The target is an ABM domain-containing protein from Bacteroidota, possibly a single domain of it. The site spans strands, helices and a loop, combining a hydrophobic patch with charged side chains and exposed backbone.

Target sequence: MINVIVTYTVNPGFVPSNKANIQKFLEDFKKLDPSTFEYKVFVKEDGVTFVHYSNYSNEEVQHEVLNVPSFKEFQKLRDESGLNGSHKVEFLQSIL

Starting antibody Fv: VH: EVQLQESGPGLVKPGGSLSLSCAASGFKFRFAGMSWVRQTPERGLEWVAYINEEGDKKYAPSTVKGRFTVSRDNAKNTLYLQMNSLTSEDTAVYYCAASRPYLPHYLFYWGQGTLVTVSS VL: DIQMTQSPASLSASVGDRVTITCRASENVKFKLAWYQQKPGKSPKLLVYNAQYLLEGVPSRFSGSGSGTDFSLTISSLQPEDFATYYCQHVYTFPYTFGSGTKLEIK

Modelled complex:
């Protein structure tokens, strides 16, 4: 089981685009096998800091999910918008 | 556990060629971007090659471009570095290194290094 | 190519000292900067990515800061295991160049 948290802060003007790009890739993720992964996205109370939690049965599932075209486009547009060094990635282990 | 193991040390004369390999285990090699980095006491660390997951995008600095070719065999979990037209300036410890998803250009995993000596 | 200038080249310090190592890029690399630690006879180890974030397992006494062209790595209370050589590297554009290193020695 692979567990990942990604946290980043976007410029306020990019928030609507970021939400729309996320909605698009979450819709495309529904075409994948839902028993093999989980992907959840949150925004903090500041309205600009996003938290993505995901888990995957294995590296092959993770690779498939991360290479969905709409997800790759989301990553490109998010990064181009200017994250000012806020992109943080945490690789977590389950305690169970 | 992730392990990267470079081929054993090499001795070659100036003008010669040498091929290095790096065997990978403990992760899905075919999903990782890979790099070669070399080191001397005088010059420190120098990045010398990058190859993406599929092997269709390769980058190298001008110091080795045209002389060094990186390649990979995803079926064998092996990274290669072909070094041609070697000079004494290419004497160094060579490391293979791997990145992780989300952070593709940061080098998370390193081999132990292998010494290449170019001398007459 | 973007050049990375580290200073000092070497530094002597005592256990418990606060030490700061600097790295200057010849061009704006934004936040695309890594710090590596290397102990004698060992391979480099990534400590910091995106200028400020520590990898899991890196002690909280380490901190990275800076953006653009000026970056630093600080150890707030030096421990015996921190004596090593430290390298910065930008990952902004190819080629991804390293600094020349800072050797941290026990006084």
């Amino acid at each position: 089981m692979i567990n990942v948290i990604v946290t980043y802060t976007v410029n306020p003007g990019f928030v609507p685009s970021n939400k729309a790009n996320i909605q698009k890739f979450l819709e495309d993720f529904k075409k994948l096998d839902p028993s093999t992964f989980e992907y959840k996205v949150f925004v903090k109370e500041d309205g600009v800091t996003f938290v993505h939690y995901s888990n995957y049965s294995n590296e092959e599932v993770q690779h498939e999910v991360l290479n969905v075209p709409s997800f790759k486009e989301f990553q490109k547009l998010r990064d181009e918008s200017g994250l000012n060094g806020s992109h943080k990635v945490e690789f977590l282990q389950s305690i169970l | 556990e992730v392990q990267l193991q470079e081929s054993g040390p090499g001795l070659v004369k100036p003008g010669g060629s040498l091929s290095l390999s790096c065997a990978a285990s403990g992760f899905k090699f075919r999903f990782a971007g890979m790099s070669w980095v070399r080191q001397t006491p005088e010059r420190g660390l120098e990045w010398v090659a990058y190859i993406n997951e599929e092997g269709d995008k390769k980058y190298a600095p001008s110091t080795v471009k045209g002389r060094f070719t990186v390649s990979r065999d995803n079926a064998k979990n092996t990274l290669y570095l072909q070094m041609n037209s070697l000079t004494s300036e290419d004497t160094a410890v060579y490391y293979c290194a791997a990145s992780r998803p989300y952070l593709p250009h940061y080098l998370f995993y390193w081999g132990q290094g292998t010494l290449v000596t170019v001398s007459s | 190519d973007i050049q990375m200038t580290q200073s000092p080249a070497s530094l002597s310090a005592s256990v418990g000292d606060r030490v700061t190592i600097t790295c200057r890029a010849s061009e704006n690399v934004k936040f695309k900067l890594a710090w590596y630690q290397q102990k004698p006879g060992k391979s480099p180890k990534l400590l910091v990515y995106n200028a400020q974030y520590l990898l899991e397992g890196v002690p909280s006494r380490f901190s990275g800061s800076g953006s653009g062209t000026d970056f630093s790595l600080t150890i707030s209370s030096l421990q015996p295991e921190d004596f090593a050589t430290y390298y910065c590297q930008h990952v902004y554009t190819f080629p991804y160049t390293f600094g020349s290193g800072t050797k941290l020695e026990i006084k």

All structures and effects on binding here are computed, not measured. H: and L: mark the binder's heavy and light chains, and unprefixed residues are the target's. Numbering is sequential along each chain, not by an antibody scheme. The starting design is the first lead.

## Trial 1

What is the effect of H:L103Y + L:Y53N on binding?

Result: Predicted binding suffers greatly. Beforehand, H:Leu103 in CDR-H3 touches Val89, while L:Tyr53 in CDR-L2 lies along Ser86, His87 and Lys88 and hydrogen-bonds to the Ser86 backbone. The variant cannot be placed reliably, so neither edit can be singled out.

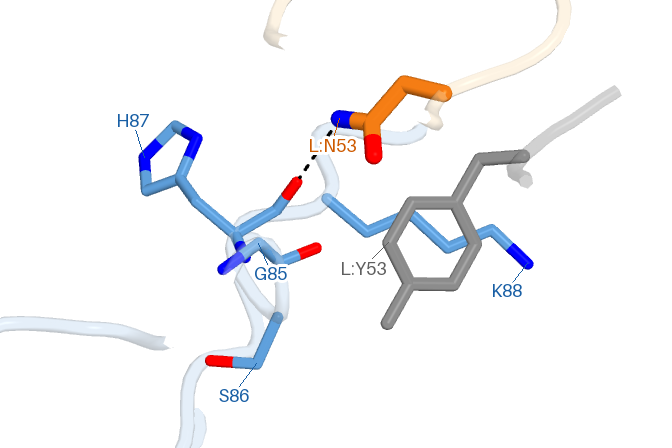
L:Y53N near Ser86, His87 and Lys88, with the old side chain gray, the new orange and target residues blue. In every panel, a dashed line is a polar contact in that particular model; the text goes by what most predictions agree on, which may be fewer bonds.

## Trial 2

Following H:S99D + H:P104D + L:Y53N, how does the binder compare with the current lead?

Result: It is predicted to bind better, and all three edits carry forward. In CDR-H3, H:Asp104 forms a salt bridge with Lys72, which proline cannot offer; position 99 stays out of contact. The smaller L:Asn53 rests against Gly85 and His87. The binder repositions, pairing L:Lys30 with Glu80 and H:Glu53 with His63, while H:Leu103 leaves Val89. The new charge pairs plausibly help.

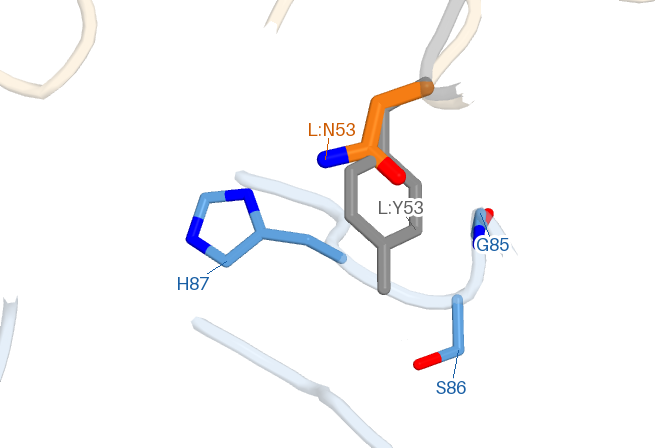
L:Y53N near Gly85 and His87, with the old binder overlaid on the new pose.

## Trial 3

Does H:F31Y + H:Y102F make the association less stable?

Result: Yes, much less stable in the prediction. In CDR-H1, H:Tyr31 keeps phenylalanine's contacts with Glu59, Glu60 and His63. In CDR-H3, H:Phe102 still meets Val4, Val6, Leu66, Val89 and Phe91, but lacks the hydroxyl that bonded to Gln62. That loss may matter, though the edits are not separated.

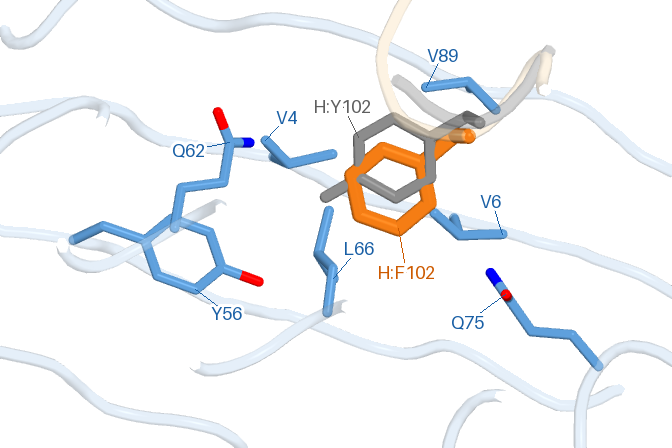
H:Y102F among Val4, Val6, Gln62, Leu66 and Val89.

## Trial 4

Is H:F31H + H:E53H + L:N53T deleterious to binding?

Result: Yes, it is predicted to be strongly deleterious. H:His31 adds a hydrogen bond to Glu60, and L:Thr53 trades Gly85 for Lys88 while bonding to the His87 backbone. In CDR-H2, however, H:His53 loses glutamate's hydrogen bond to His63, which may prefer an acidic partner.

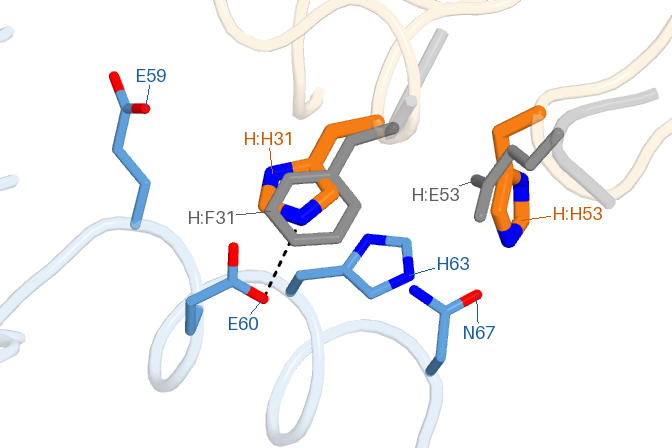
H:F31H + H:E53H beside Glu59, Glu60 and His63.

## Trial 5

Would H:G33Y + H:Y106S bind better or worse than the current lead?

Result: Worse, by prediction. Neither position, in CDR-H1 and CDR-H3 respectively, engages the target before or after. Yet H:Asp104 loses Lys72 and approaches Asp79, and L:Glu56 nears Glu90. These acid–acid encounters suggest an indirect effect through loop shape.

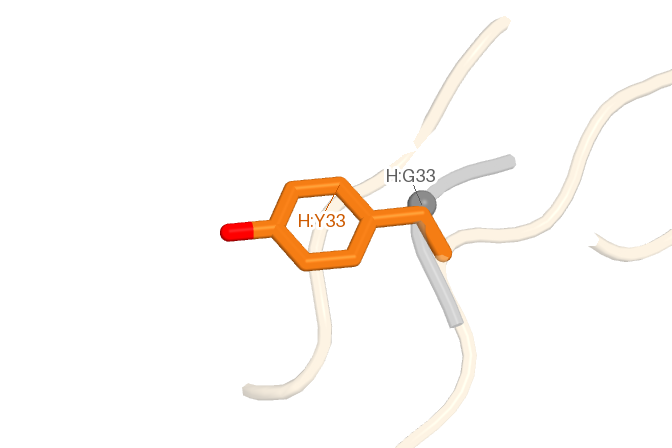
H:G33Y, with no target residue near enough to draw.

## Trial 6

Is binding enhanced by H:F31Y + L:F31Y + L:N53Y?

Result: No, predicted binding is diminished. L:Tyr53 regains its original contacts, but the binder moves. Position L:31 in CDR-L1 swaps Glu80 and Gly82 for Asn84 and Gly85, and both H:Tyr31 and H:Arg30 lose touch with Glu60. Recovering old contacts apparently does not repay these losses.

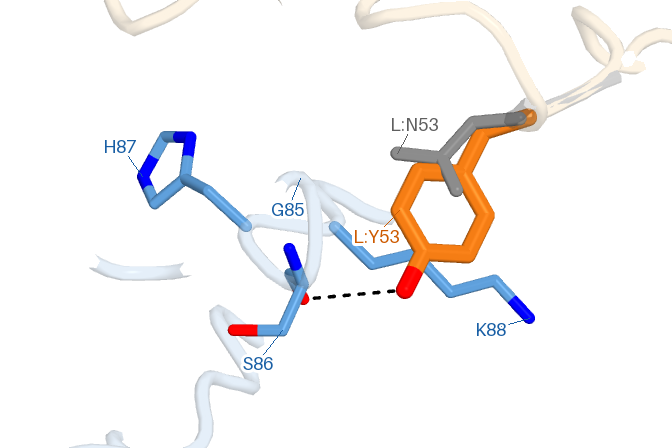
L:N53Y along Ser86, His87 and Lys88, with the old binder overlaid on the new pose.

## Trial 7

What effect does L:F31S have on binding?

Result: Modelled binding suffers. The phenyl ring lay against Glu80 and Gly82, whereas serine only grazes Asn84 and Gly85. The binder resettles and the H:Asp104–Lys72 bridge breaks. This lone edit suggests that the ring helps hold the whole orientation.

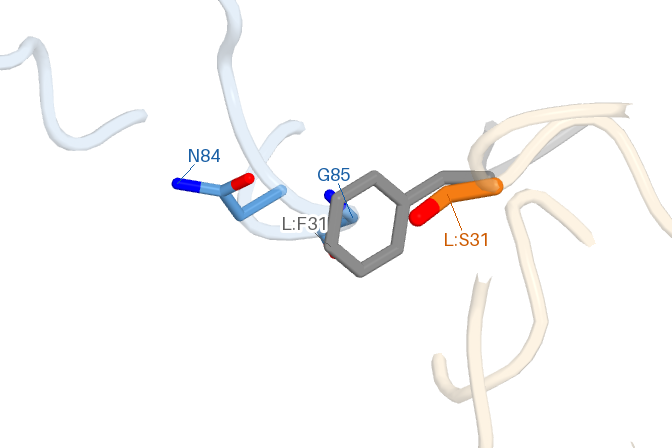
L:F31S near Asn84 and Gly85, with the old binder overlaid on the new pose.

## Trial 8

After H:R100L + L:Y49E, how does the binder compare with the current lead?

Result: It is expected to bind worse. In CDR-H3, leucine keeps arginine's contact with Phe91. The framework residue L:Tyr49 had rested against His87, hydrogen-bonding to its side chain and backbone; glutamate merely brushes Val89. The binder shifts and loses its bridges to Lys72 and Glu80, plausibly for want of that anchor.

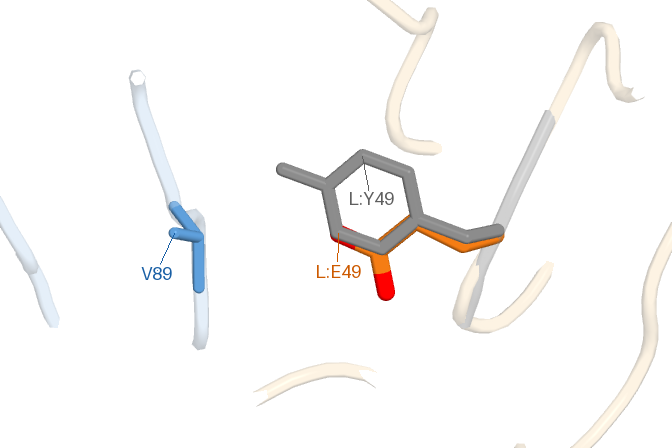
L:Y49E near Val89, with the old binder overlaid on the new pose.

## Trial 9

Does H:F31L + H:G33E destabilise the association?

Result: No, it is predicted to become more stable, and both edits join the lead. H:Leu31 covers Glu59, Glu60 and His63 as phenylalanine did, so a ring seems unnecessary. H:Glu33 makes no lasting contact. H:Lys28 regains a backbone hydrogen bond to Glu59, and H:Tyr102 switches its bond from Gln62 to Tyr56. Better seating may explain the gain, but neither edit is isolated.

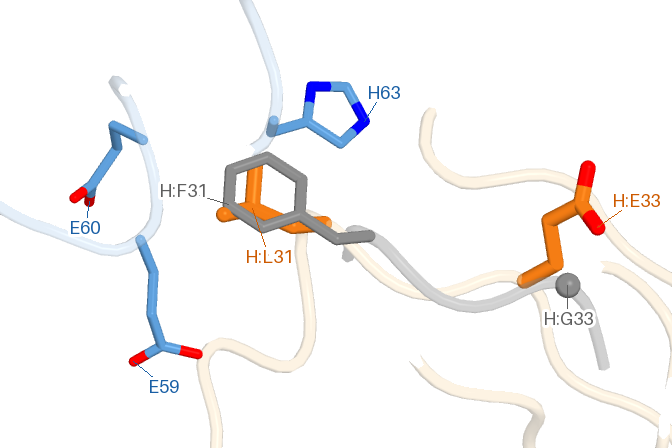
H:F31L + H:G33E near Glu59, Glu60 and His63.

## Trial 10

Is H:E53Q + L:Y49H + L:N53Y harmful to binding?

Result: Yes, severely so in the prediction. Neutral H:Gln53 lets go of His63. L:His49 leaves His87 for Lys88 and Val89, while L:Tyr53 spreads along Ser86 to Lys88. Despite new backbone hydrogen bonds, the Lys72 bridge and the contact of H:Tyr102 with Phe91 disappear, probably a poor exchange.

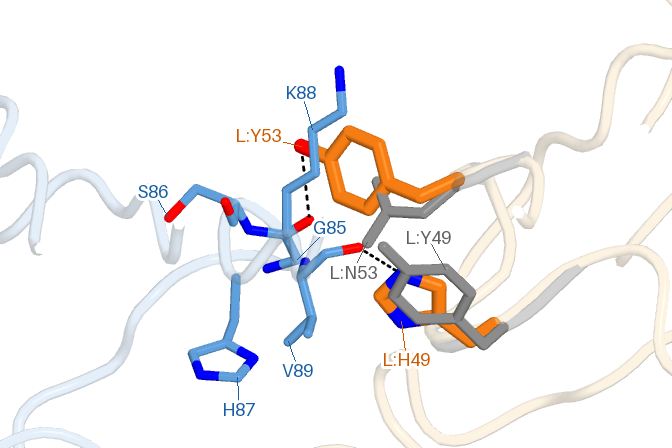
L:N53Y + L:Y49H along Gly85 to Val89, with the old binder overlaid on the new pose.

## Trial 11

Would L:F31Y + L:Y49S bind better or worse than the current lead?

Result: Its predicted binding is worse. L:Tyr31 keeps Glu80 but loses Gly82. L:Ser49 forfeits all of tyrosine's interactions with His87, presumably because its hydroxyl sits on too short a side chain.

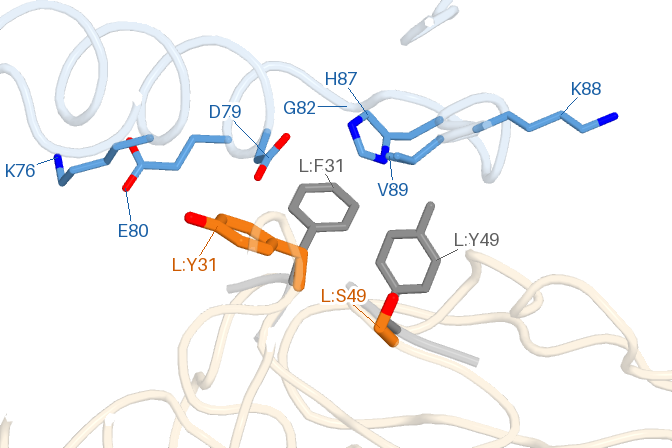
L:F31Y + L:Y49S near Glu80, Gly82 and His87.

## Trial 12

Does L:K30R + L:F31Y + L:Y49K enhance binding?

Result: No, computed binding is diminished. In CDR-L1, L:Arg30 touches Glu80 without lysine's salt bridge, while L:Tyr31 preserves the ring's contacts. L:Lys49 hydrogen-bonds to His87 but loses the packing and backbone bond. Keeping a charge or a donor seems insufficient without the matching shape.

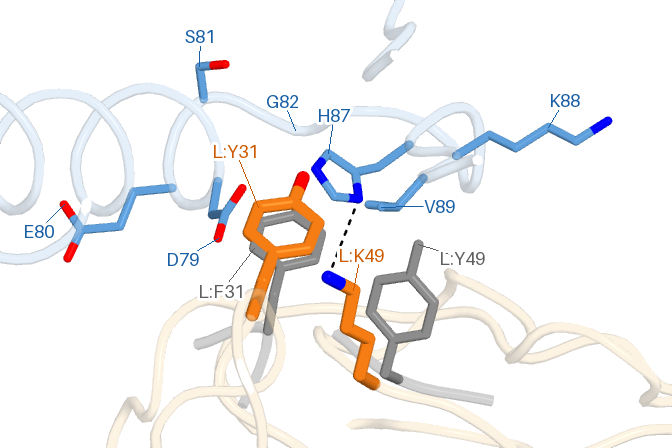
L:F31Y + L:Y49K near Glu80, Gly82 and His87.

## Trial 13

How does H:F27R + H:Y102F + L:Y49F affect binding?

Result: Predicted binding suffers badly. In CDR-H1, H:Arg27 turns a glancing contact with Glu59 into a salt bridge. But H:Phe102 loses the Tyr56 bond and the Phe91 contact, and L:Phe49 touches His87 without hydrogen-bonding. The missing hydroxyls may outweigh the new bridge.

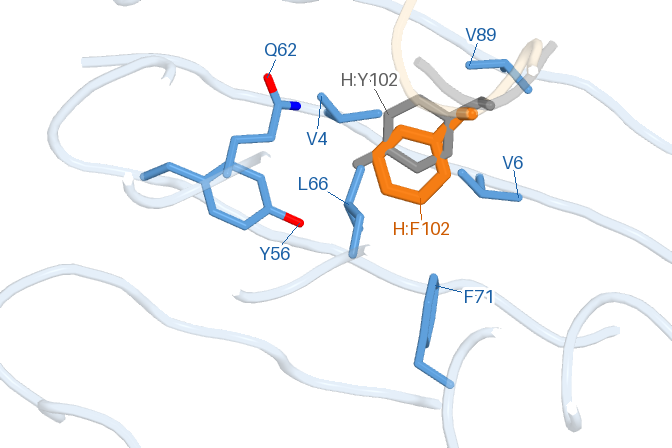
H:Y102F among Val4, Val6, Tyr56, Leu66 and Val89.

## Trial 14

With H:P101R + H:Y102K + L:N53K, how does the binder compare with the current lead?

Result: It is predicted to bind far worse, and no dependable arrangement emerges. The edits replace a CDR-H3 proline touching Gln62, the tyrosine on the hydrophobic patch, and an asparagine bonded to the His87 backbone. Placing lysine's charge among nonpolar residues is a likely cost.

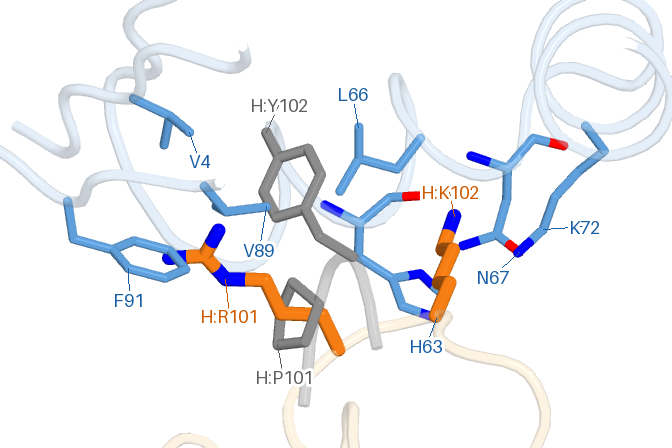
H:Y102K + H:P101R near Val4, His63, Leu66 and Phe91, with the variant overlaid on the earlier pose.

## Trial 15

Does H:D104F + L:K30E + L:N53I make the association less stable?

Result: Yes, far less stable by prediction, with the binder's placement uncertain. The edits remove the charged partners of Lys72 and Glu80 and the amide beside His87. L:Glu30 could also repel Glu80.

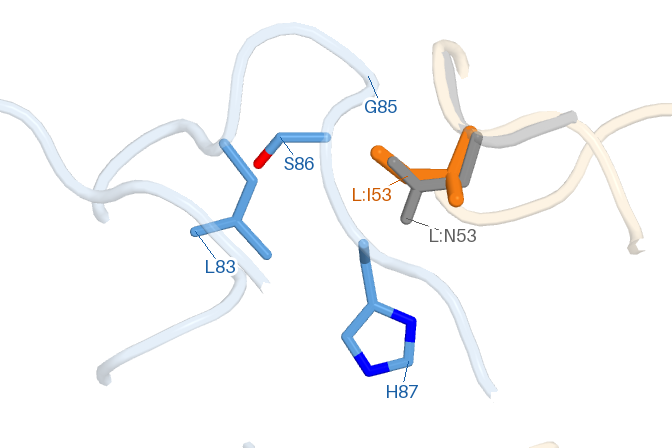
L:N53I near Gly85 and His87, with the variant overlaid on the earlier pose.

## Trial 16

Is H:Y102A + L:Y49K deleterious to binding?

Result: Yes, the predicted damage is large, and the complex cannot be modelled reliably. Both tyrosine anchors go, one on the hydrophobic patch and one at His87. L:Y49K accompanied a smaller loss in trial 12, pointing tentatively to alanine's inability to fill the patch.

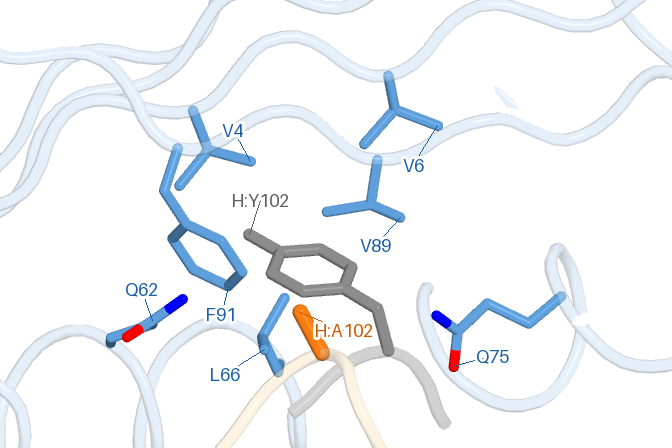
H:Y102A facing Val4, Val6, Leu66, Val89 and Phe91.

## Trial 17

Would H:L103Y bind better or worse than the current lead?

Result: Better, by prediction, and the edit is kept. Leucine has no persistent contact in this lead, whereas tyrosine reaches Val89 and Phe91, probably extending the hydrophobic seal. The same edit was part of the large loss in trial 1, so its value appears to depend on the surrounding design.

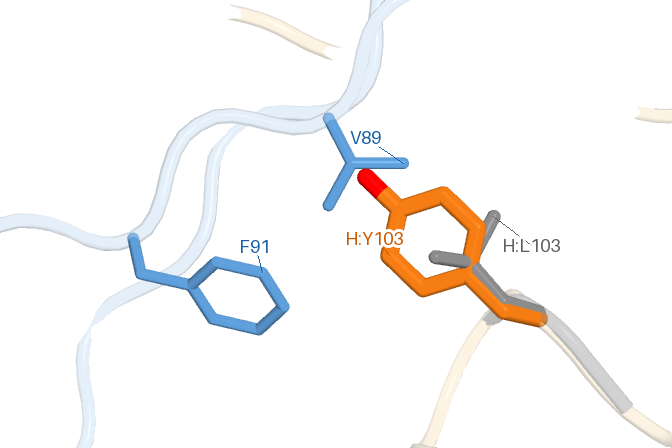
H:L103Y against Val89 and Phe91.

## Trial 18

Is binding enhanced by H:E53D + L:Y96F?

Result: No, predicted binding is essentially unaltered, and the lead stands. H:Asp53 preserves the hydrogen bond to His63, suggesting that either acid serves. Position L:96 in CDR-L3 stays off the target, and H:Pro101 loses Gln62 without evident cost.

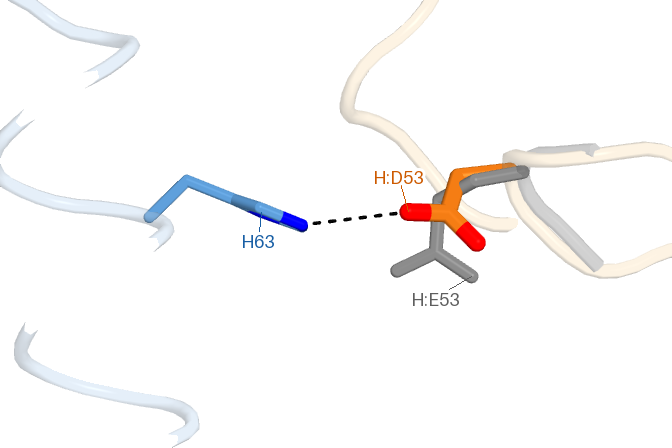
H:E53D beside His63.

## The overall best design

The best design comes from trial 17 and carries H:F31L + H:G33E + H:S99D + H:L103Y + H:P104D + L:Y53N. It is predicted to bind far better than the start, with a confidently modelled interface.

Final sequence: VH: EVQLQESGPGLVKPGGSLSLSCAASGFKFRLAEMSWVRQTPERGLEWVAYINEEGDKKYAPSTVKGRFTVSRDNAKNTLYLQMNSLTSEDTAVYYCAADRPYYDHYLFYWGQGTLVTVSS VL: DIQMTQSPASLSASVGDRVTITCRASENVKFKLAWYQQKPGKSPKLLVYNAQNLLEGVPSRFSGSGSGTDFSLTISSLQPEDFATYYCQHVYTFPYTFGSGTKLEIK

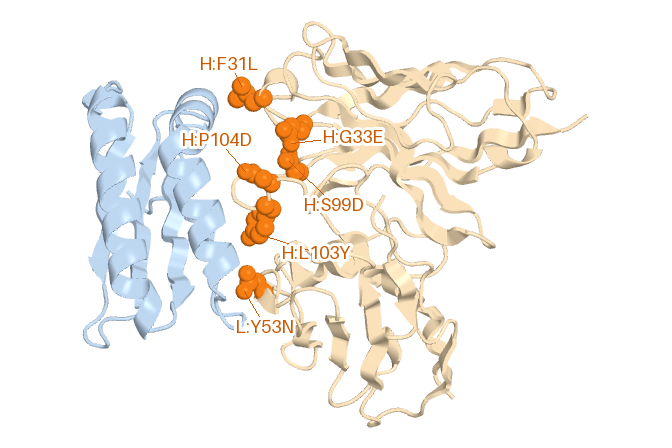
The final complex, with the target pale blue, the binder pale orange and changed side chains as orange spheres.

The predictions favor aromatic cover of the hydrophobic patch. H:Tyr102 meets Val4, Val6, Leu66, Val89 and Phe91 while bonding to Tyr56, and H:Tyr103 extends that cover. The loop suits tyrosine at L:49 for His87 and asparagine at L:53 for the backbone, with phenylalanine at L:31 against Glu80 and Gly82.

Around the rim, they favor aspartate at H:104 for Lys72, lysine at L:30 for Glu80, arginine at H:30 for Glu60, an acid at H:53 for His63, and leucine at H:31.

They disfavor shrinking L:Phe31, replacing H:Tyr102 or L:Tyr49 even with phenylalanine, and breaking the rim's charge pairs. Most of these preferences are inferred from combined edits; only the gain from H:L103Y and the cost of L:F31S were seen alone.